Biochemist: The target is an HTH XrE protein: MGLAKFRKDAGLTLHQLAAKSGVNYQKIWQIEHGVIKAENIALKTAKKLADALDCDPQDLLTPDNEE

The starting binder is a nanobody: QVQLVETGGGLVQPGGSLRLSCTASGFTSYYYFERWVRQAPGKGLEWLSGILLRSGFPTYADSVKGRFTISRDNAKNTLYLQMNSLQPDDTAVYFCAALARVYDSSSGSYVIRDYWGQGTQVTVSS

Here is the predicted structure of the unmutated complex.
């Protein structure tokens, strides 16, 4: 949802984001496909992903279609 | 309000080079990512290259890697795409786009918005 847009706009594959962030690629896949809801992402995981994407963790914890 | 304006398009012979510029104005410094995307006649959008704004980390589609180079001049708030070894199938409208955190007065909060320029035509023809 929100993570997928940030990742794709940044031009990173799932594997590349996993390597850059240190987050397991299966967890990234689960977040993007709604198996793990955005609001349920552990803060430590959101920070790792956000650091790799040069964004803020709060942007990853909010559903994509909210303003 | 954020506005992106592309320049530098034009007609070039096969094998030639062009440098596209994308200047942001109206301003904010809350961009996260900037990228170049093109649309060839009758085709969909093709992502070409991106740059993470804070780190400057560049990414490229396999189709342009080695021929195109993304860069940014932060003092001028301008994104560049250097395109070398251009071929007729590189003919397209080229867009810059930015993902940014901006204040939305209607909601009273900050939101993530995707901003696009108007596009600049690149034509590669002998």
């Amino acid at each position: 949802m929100g993570l997928a847009k940030f990742r794709k706009d940044a031009g990173l594959t799932l594997h590349q984001l996993a390597a850059k962030s240190g987050v397991n690629y299966q967890k990234i896949w689960q977040i993007e496909h709604g198996v793990i809801k955005a609001e349920n992402i552990a803060l430590k995981t959101a920070k790792k992903l956000a650091d790799a994407l040069d964004c803020d963790p709060q942007d990853l914890l909010t559903p994509d279609n909210e303003e | 309000q954020v506005q992106l304006v592309e320049t530098g398009g034009g007609l070039v012979q096969p094998g030639g080079s062009l440098r596209l510029s994308c200047t942001a104005s109206g301003f904010t410094s809350y961009y996260y990512f900037e990228r170049w995307v093109r649309q060839a006649p009758g085709k969909g959008l093709e992502w070409l290259s991106g740059i993470l704004l804070r780190s400057g980390f560049p990414t490229y589609a396999d189709s342009v890697k080695g021929r195109f180079t993304i860069s940014r001049d932060n003092a001028k708030n301008t994104l560049y795409l250097q395109m070398n070894s251009l071929q007729p199938d590189d003919t397209a409208v080229y867009f810059c786009a930015a993902l940014a955190r901006v204040y939305d007065s209607s909601s009273g909060s900050y939101v993530i918005r995707d901003y696009w320029g108007q596009g600049t035509q690149v034509t590669v023809s002998s």

How does it sit on the target?

Structural biologist: All structures and binding effects here are predicted; none of these binders has been made or assayed. Numbering is sequential along each chain, not by an antibody scheme.

The binder's Tyr32 and Phe33 in CDR1, with Leu99 and Ile112 in CDR3, surround target Phe6. CDR2 lies against target Ala10, Gly11, Lys20, Leu53 and Asp54. Binder Arg35, Arg54, Arg101 and Asp114 form salt bridges with target Asp9, Asp56, Asp59 and Lys5, respectively. This design is the template until a variant surpasses it.

Biochemist: What does Tyr32→His + Arg35→Tyr + Phe57→Val + Leu99→Arg do?

Structural biologist: It is predicted to destabilize the complex greatly, and no reliable pose emerges. Tyrosine cannot replace Arg35's salt bridge to target Asp9, and arginine puts charge where Leu99 met target Phe6. Either could hurt, but neither is isolated.

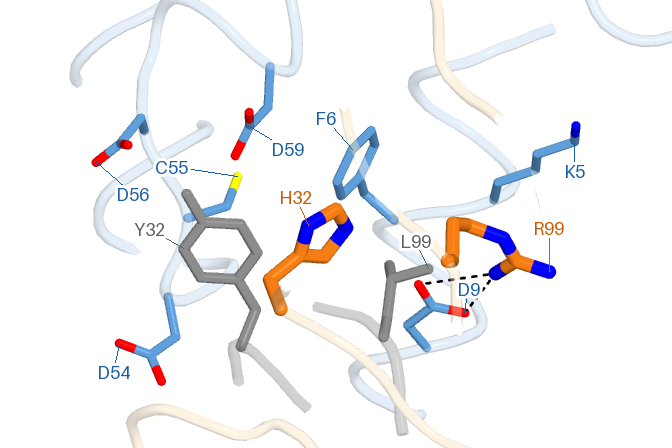
Tyr32→His and Leu99→Arg near target Phe6 and Asp59, with old side chains gray, new ones orange and target residues blue. In every panel, a dashed line is a polar contact in that particular model; the discussion ignores those that don't recur across predictions.

Biochemist: And Phe33→Ile + Arg54→Met + Thr59→Leu + Arg101→Tyr?

Structural biologist: That comes out far behind in the prediction, with its placement uncertain. It removes the arginines paired with target Asp56 and Asp59, and the threonine hydrogen-bonded to target Ala10's backbone, so lost polar pairing is a plausible cause.

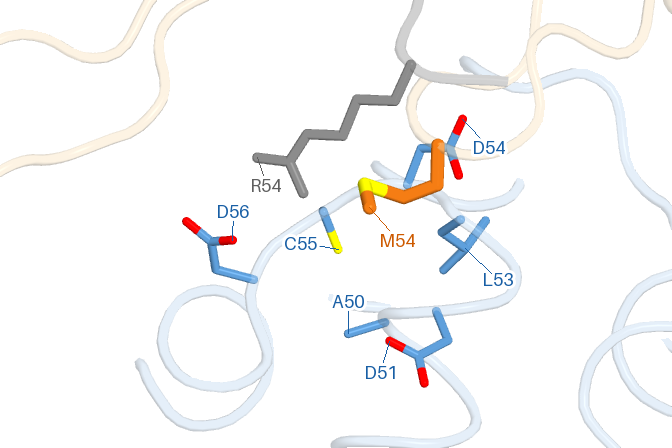
Arg54→Met, overlaid on the template's pose, near target Asp54 and Asp56.

Biochemist: What about Ser55→Asp?

Structural biologist: The calculation strongly disfavors it. Ser55 hydrogen-bonds to target Asp54, and a carboxylate there may repel that acid, though there is no dependable pose to confirm this.

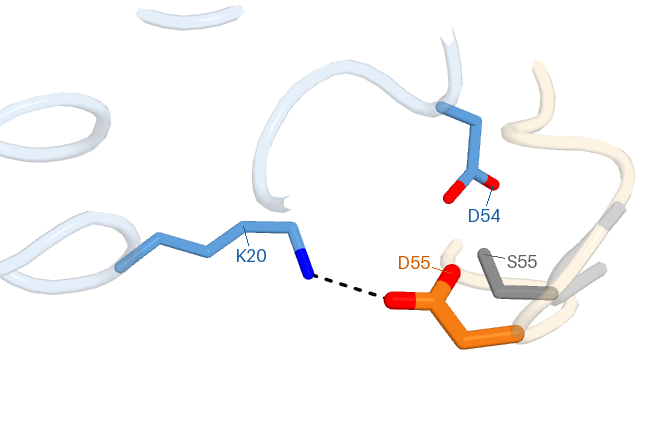
Ser55→Asp beside target Lys20 and Asp54.

Biochemist: How does Ser55→Arg + Phe57→Leu + Val111→Trp fare?

Structural biologist: It underperforms badly in silico and finds no convincing pose. Arginine might be too bulky for serine's place beside target Asp54, while leucine lacks the ring that rested against target Lys20. Val111 had no steady contact to lose.

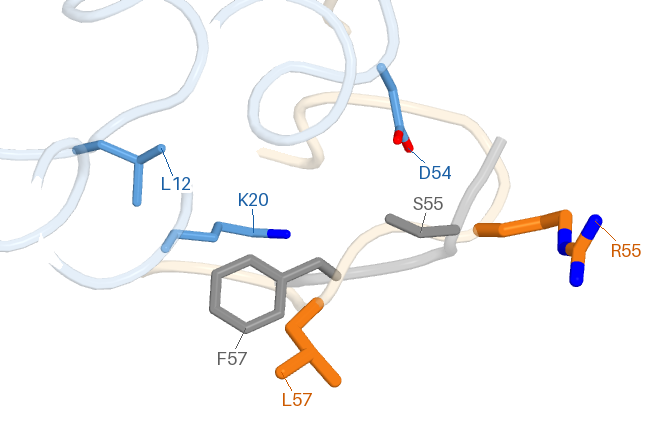
Ser55→Arg and Phe57→Leu, overlaid on the template's pose, near target Lys20 and Asp54.

Biochemist: And Tyr32→Phe + Arg101→Ser + Asp114→Arg?

Structural biologist: This is predicted to impair binding severely, leaving the geometry unresolved. Tyr32's hydroxyl and Arg101's charge, both suited to the acidic patch around target Asp59, disappear. Position 114 also turns positive, probably repelling its former partner, target Lys5.

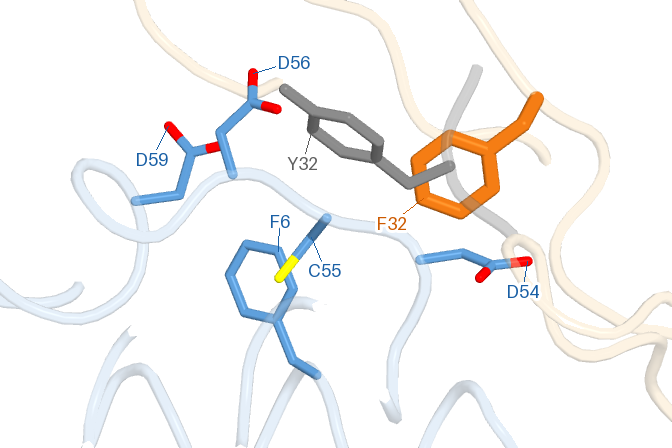
Tyr32→Phe, overlaid on the template's pose, near target Phe6, Asp56 and Asp59.

Biochemist: What happens with Phe33→Gln + Ser55→Asp + Ser109→Arg + Ile112→Val?

Structural biologist: It comes out ahead in the prediction and becomes the template. Phe33 made nonpolar contact with target Phe6, Ala10 and Leu53; glutamine instead hydrogen-bonds to the backbone of target Phe6 and Ala10. Asp55 gains a salt bridge to target Lys20, though it sits near target Asp54. Val112 keeps isoleucine's contacts, and Arg109 makes no steady ones. Since Ser55→Asp alone is disfavored, the other mutations presumably compensate, but none can take sole credit.

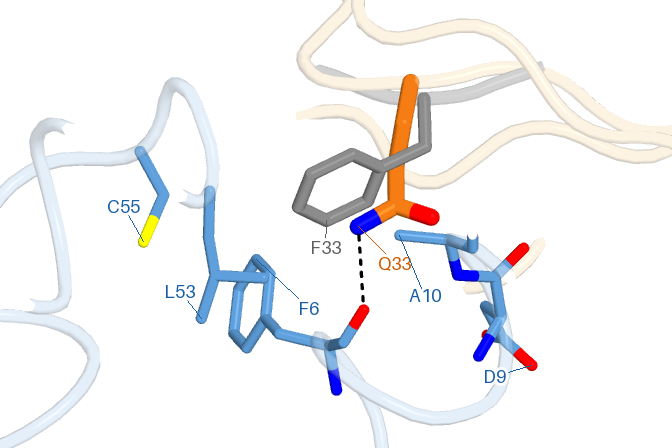
Phe33→Gln among target Phe6, Asp9, Ala10 and Leu53.

Biochemist: From there, what does Gln33→Ala do?

Structural biologist: It is predicted to destabilize the complex. Alanine still touches target Asp9 but loses the hydrogen bonds to target Phe6 and Ala10, suggesting that glutamine's reach and amide help hold this helix.

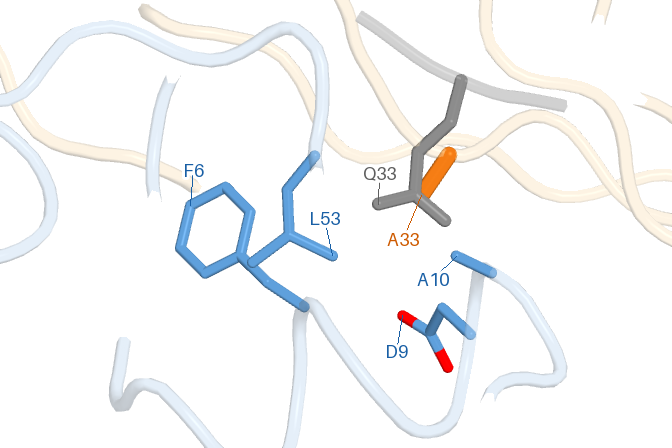
Gln33→Ala beside target Phe6, Asp9 and Ala10.

Biochemist: And Tyr32→His + Arg35→Lys + Arg101→Lys + Val111→Ile?

Structural biologist: The prediction is about level, so the template stays. The lysines preserve the salt bridges to target Asp9 and Asp59, and Lys101 adds one to target Asp56. His32 trades tyrosine's hydrogen bonds to target Asp56 and Asp59 for one to target Asp54's backbone. Position 111 remains unengaged. Conserving the charges may be what makes this tolerable.

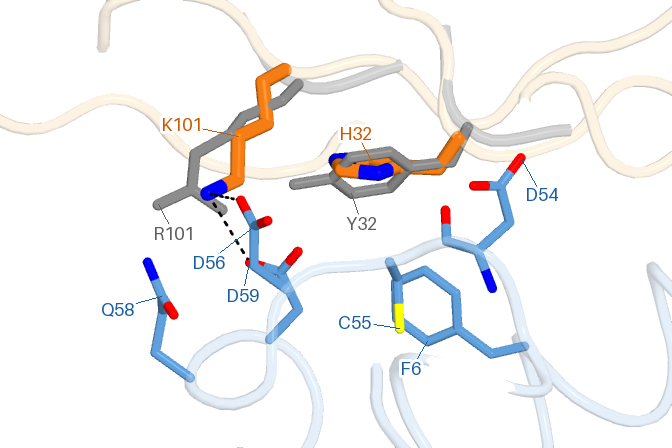
Tyr32→His and Arg101→Lys near target Asp54, Asp56 and Asp59.

Biochemist: What about Val111→Thr?

Structural biologist: It makes essentially no difference in silico and is not kept. Neither side chain contacts the target steadily in this template, so the added hydroxyl has no evident partner.

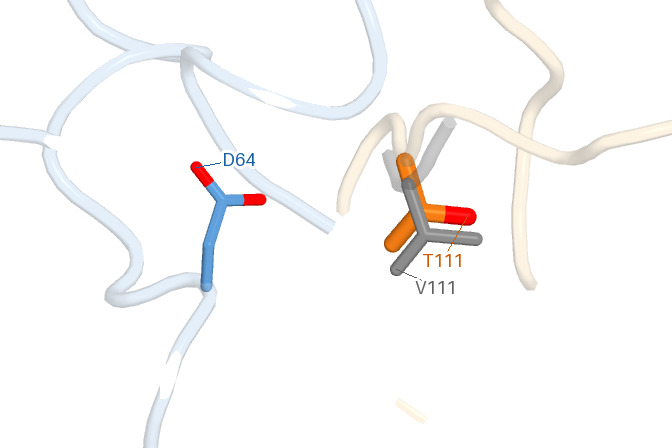
Val111→Thr with target Asp64.

Biochemist: And Asp55→Gly?

Structural biologist: That is predicted to improve binding, and it is carried forward. Glycine keeps the backbone hydrogen bond to target Asp54 but gives up the salt bridge to target Lys20. Relief of repulsion from target Asp54 may outweigh that loss. Elsewhere, binder Arg101 gains a hydrogen bond to target Gln58, while binder Arg54 loses its bridge to target Asp56.

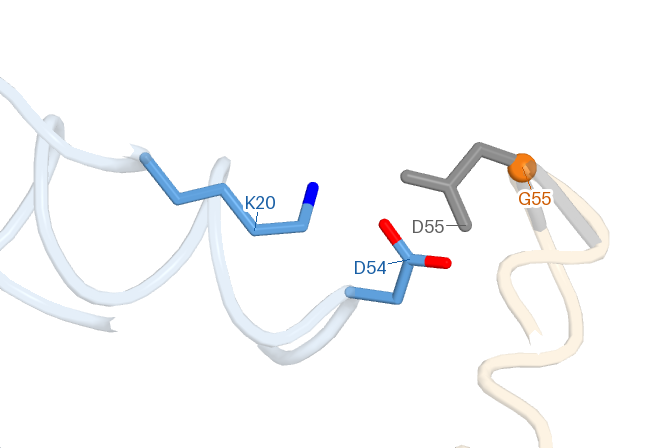
Asp55→Gly beside target Lys20 and Asp54.

Biochemist: How does Phe57→Leu + Arg101→Ser + Asp104→Thr + Asp114→Tyr fare?

Structural biologist: It is heavily disfavored by the calculation and cannot be placed reliably. Serine cannot replace Arg101's salt bridges to target Asp56 and Asp59, nor tyrosine Asp114's bridge to target Lys5. The ring against target Lys20 goes too. These losses seem likelier causes than changing Asp104, which had no steady contact.

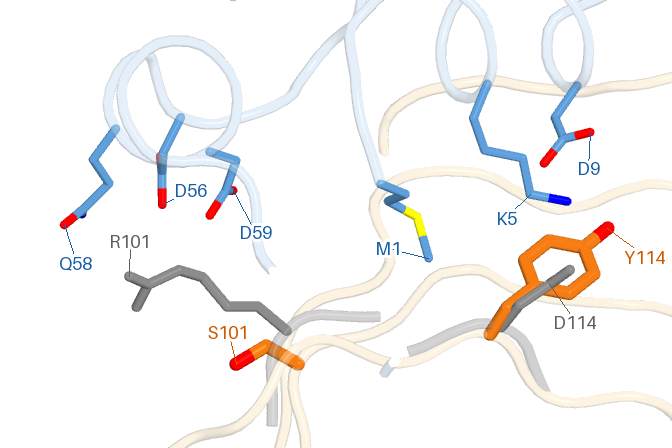
Asp114→Tyr and Arg101→Ser, overlaid on the template's pose, near target Lys5, Asp56 and Asp59.

Biochemist: And Tyr32→Lys + Gln33→Val + Arg54→Tyr + Val111→Tyr?

Structural biologist: This falls far behind in the prediction. Lys32 forms salt bridges with target Asp56 and Asp59, but Val33 loses glutamine's hydrogen bonds, Tyr54 lets go of target Asp54, and Tyr111 loses the contact valine now makes with target Asp64. The new charge pairing apparently cannot offset the rest.

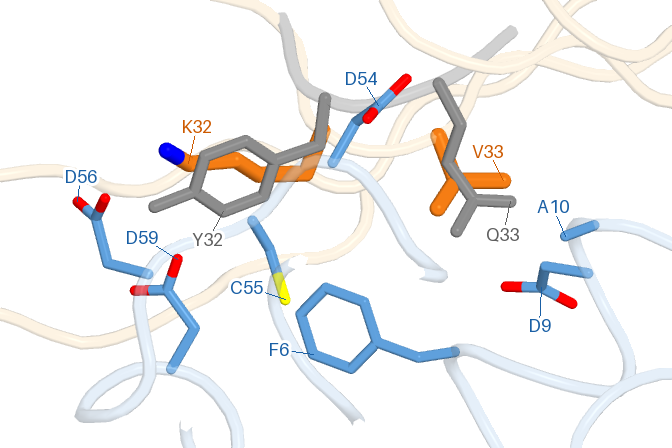
Tyr32→Lys and Gln33→Val near target Phe6, Ala10, Asp56 and Asp59.

Biochemist: What does Val112→Leu do?

Structural biologist: It is predicted to impair binding sharply. Leucine touches the same target residues as valine: Met1, Phe6 and Asp59. However, binder Gln33 loses its hydrogen bond to target Ala10, and both Gln33 and Leu99 lose contact with target Asp9. The longer, differently branched side chain may displace its neighbors, though the contacts hardly explain so large an effect.

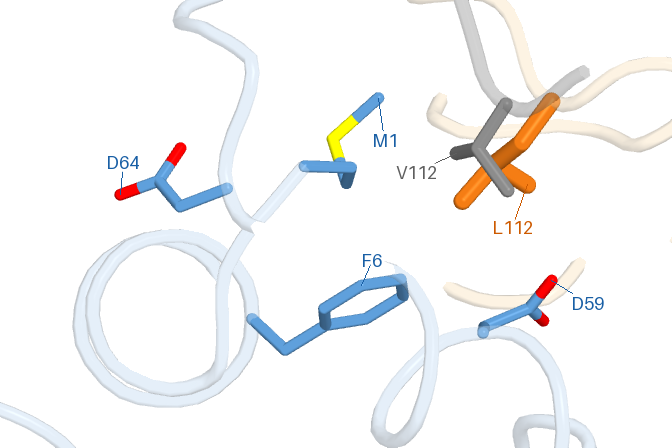
Val112→Leu among target Met1, Phe6 and Asp59.

Biochemist: What about Thr59→Phe?

Structural biologist: In silico, it underperforms by a wide margin. Threonine fits against target Ala10 and Gly11 and hydrogen-bonds to the backbone there. Phenylalanine touches target Leu12 instead, and binder Tyr32 loses its hydrogen bonds to target Asp56 and Asp59. The bulky ring may shift the whole binder.

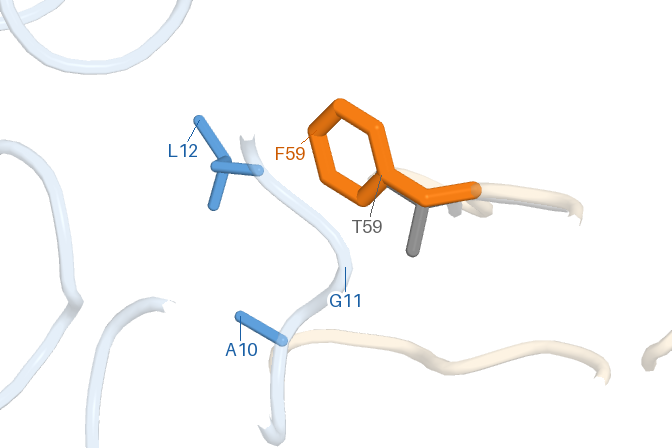
Thr59→Phe beside target Ala10, Gly11 and Leu12.

Biochemist: And Tyr30→Ser + Tyr31→Ile + Gly55→Asp?

Structural biologist: The calculation favors it, making it the new template. Positions 30 and 31 have no steady target contact before or after. Asp55 restores both the bridge to target Lys20 and the like charge near target Asp54. Binder Arg113 gains a bridge to target Asp64, while Tyr32 and Arg101 lose their bonds to target Asp56. Because glycine alone was favored over aspartate, the CDR1 mutations may help indirectly, perhaps through loop shape; the contacts don't settle it.

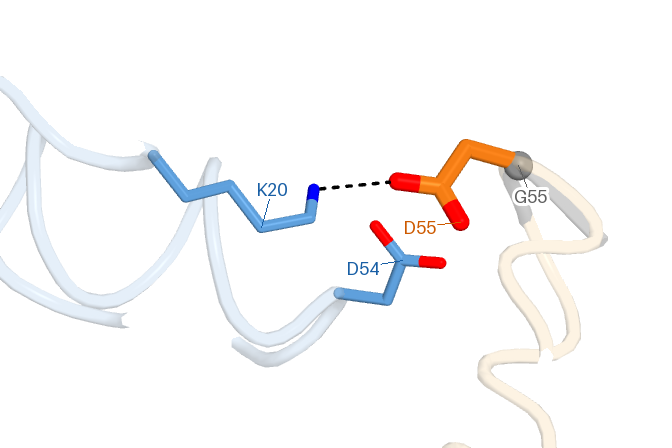
Gly55→Asp beside target Lys20 and Asp54.

Biochemist: What happens with Leu52→Asn?

Structural biologist: A large destabilization of the complex is predicted. Leucine covers target Ala10, Leu53 and Asp54, whereas asparagine reaches only the last. A polar amide probably suits the nonpolar patch of target Ala10 and Leu53 poorly. Binder Val111 and Arg113 also lose hold of target Asp64.

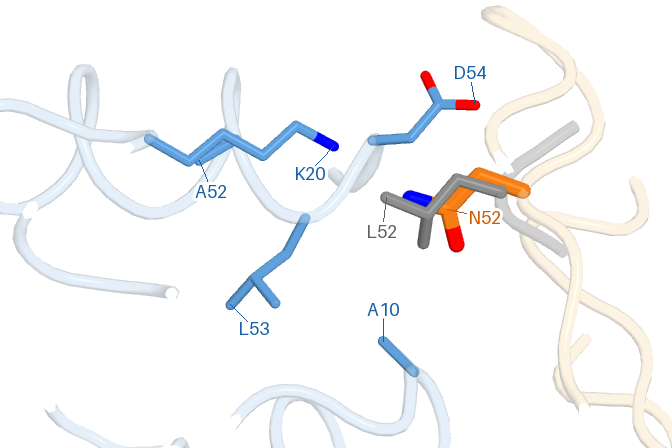
Leu52→Asn near target Ala10, Leu53 and Asp54.

Biochemist: And Phe57→Trp?

Structural biologist: Predicted binding is about unchanged, so phenylalanine stays. Either ring lies against target Lys20, and the larger one finds no new partner.

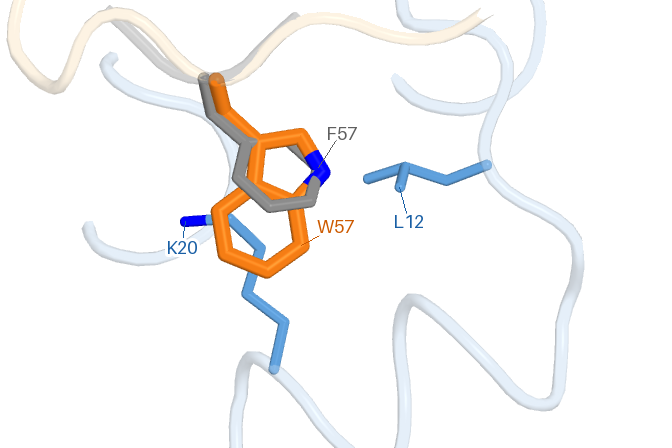
Phe57→Trp near target Leu12 and Lys20.

Biochemist: What about Tyr32→His?

Structural biologist: It comes out behind in the prediction. Histidine keeps a hydrogen bond to target Asp59 and adds one to target Asp54's backbone, but loses tyrosine's contact with target Phe6. CDR3's contacts with target Asp64 also go. The larger ring seems to fit better here, although histidine was tolerated in an earlier combination, where it still reached target Phe6.

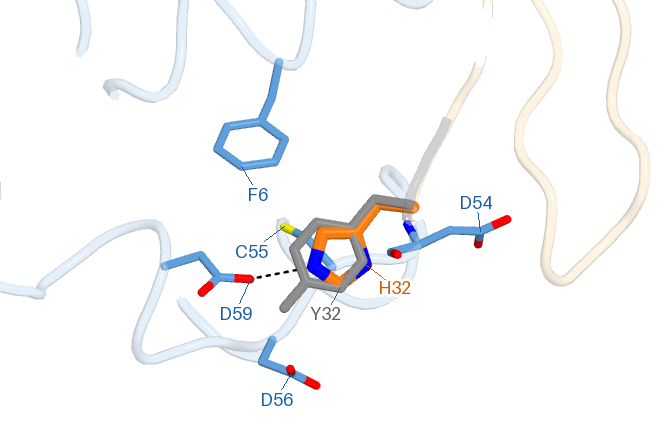
Tyr32→His among target Phe6, Asp54 and Asp59.

Biochemist: And Arg35→Gly + Gly50→Glu + Phe57→Lys + Arg113→Leu?

Structural biologist: It is strongly disfavored by the calculation, with no trustworthy pose. It removes the arginines paired with target Asp9, Asp64 and Glu66. It also puts an acid where Gly50 grazed target Asp9 and a lysine where Phe57 met target Lys20, so repulsion may compound the lost attraction.

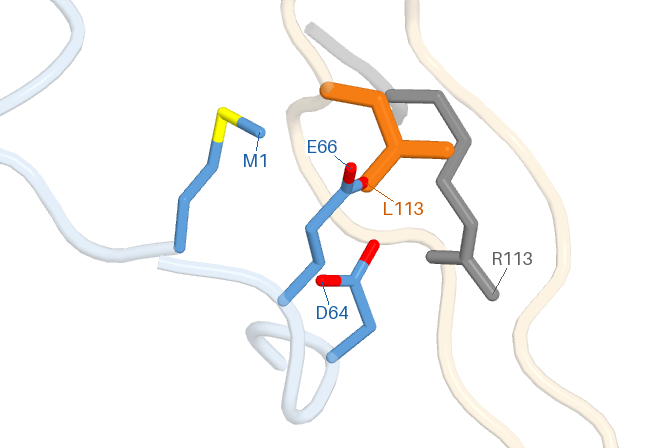
Arg113→Leu, overlaid on the template's pose, near target Asp64 and Glu66.

Biochemist: Which design is best overall?

Structural biologist: The one carrying Tyr30→Ser + Tyr31→Ile + Phe33→Gln + Ser55→Asp + Ser109→Arg + Ile112→Val. It far outperforms the start in silico, and its interface is modelled with confidence.

Its sequence is: QVQLVETGGGLVQPGGSLRLSCTASGFTSSIYQERWVRQAPGKGLEWLSGILLRDGFPTYADSVKGRFTISRDNAKNTLYLQMNSLQPDDTAVYFCAALARVYDSSSGRYVVRDYWGQGTQVTVSS

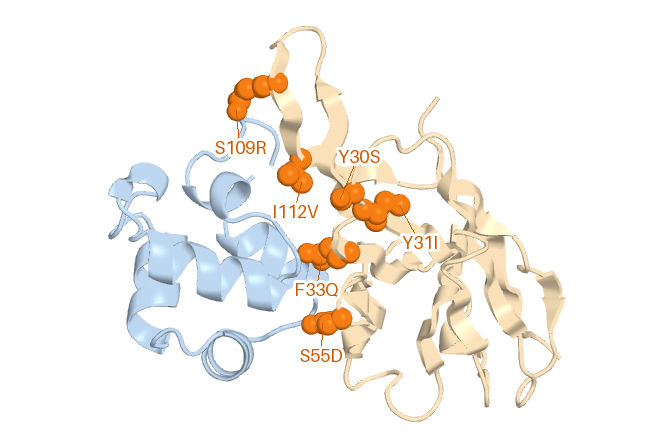
The whole final complex, with the target pale blue, the binder pale orange and side chains that differ from the start as orange spheres.

Biochemist: So what does this target want from a binder?

Structural biologist: The predictions favor a closely fitted center ringed by complementary charges. Around target Phe6, that means tyrosine at binder position 32, leucine at 99 and compact valine at 112, while binder Leu52 covers target Ala10 and Leu53. Binder Gln33 and Thr59 supply hydrogen bonds to the backbone around target Ala10, and an aromatic ring at 57 lies against target Lys20.

The favored designs keep positive side chains at 35, 101 and 113 for target Asp9, Asp59 and Asp64, arginine at 54 against target Asp54, and an acid at 114 for target Lys5, though that evidence comes from combined mutations. Position 55 depends on context, with aspartate a possible liability beside target Asp54.

The predictions argue against stripping those charge pairs, shortening 33 to alanine, or placing a polar amide at 52, a bulky ring at 59 or leucine at 112.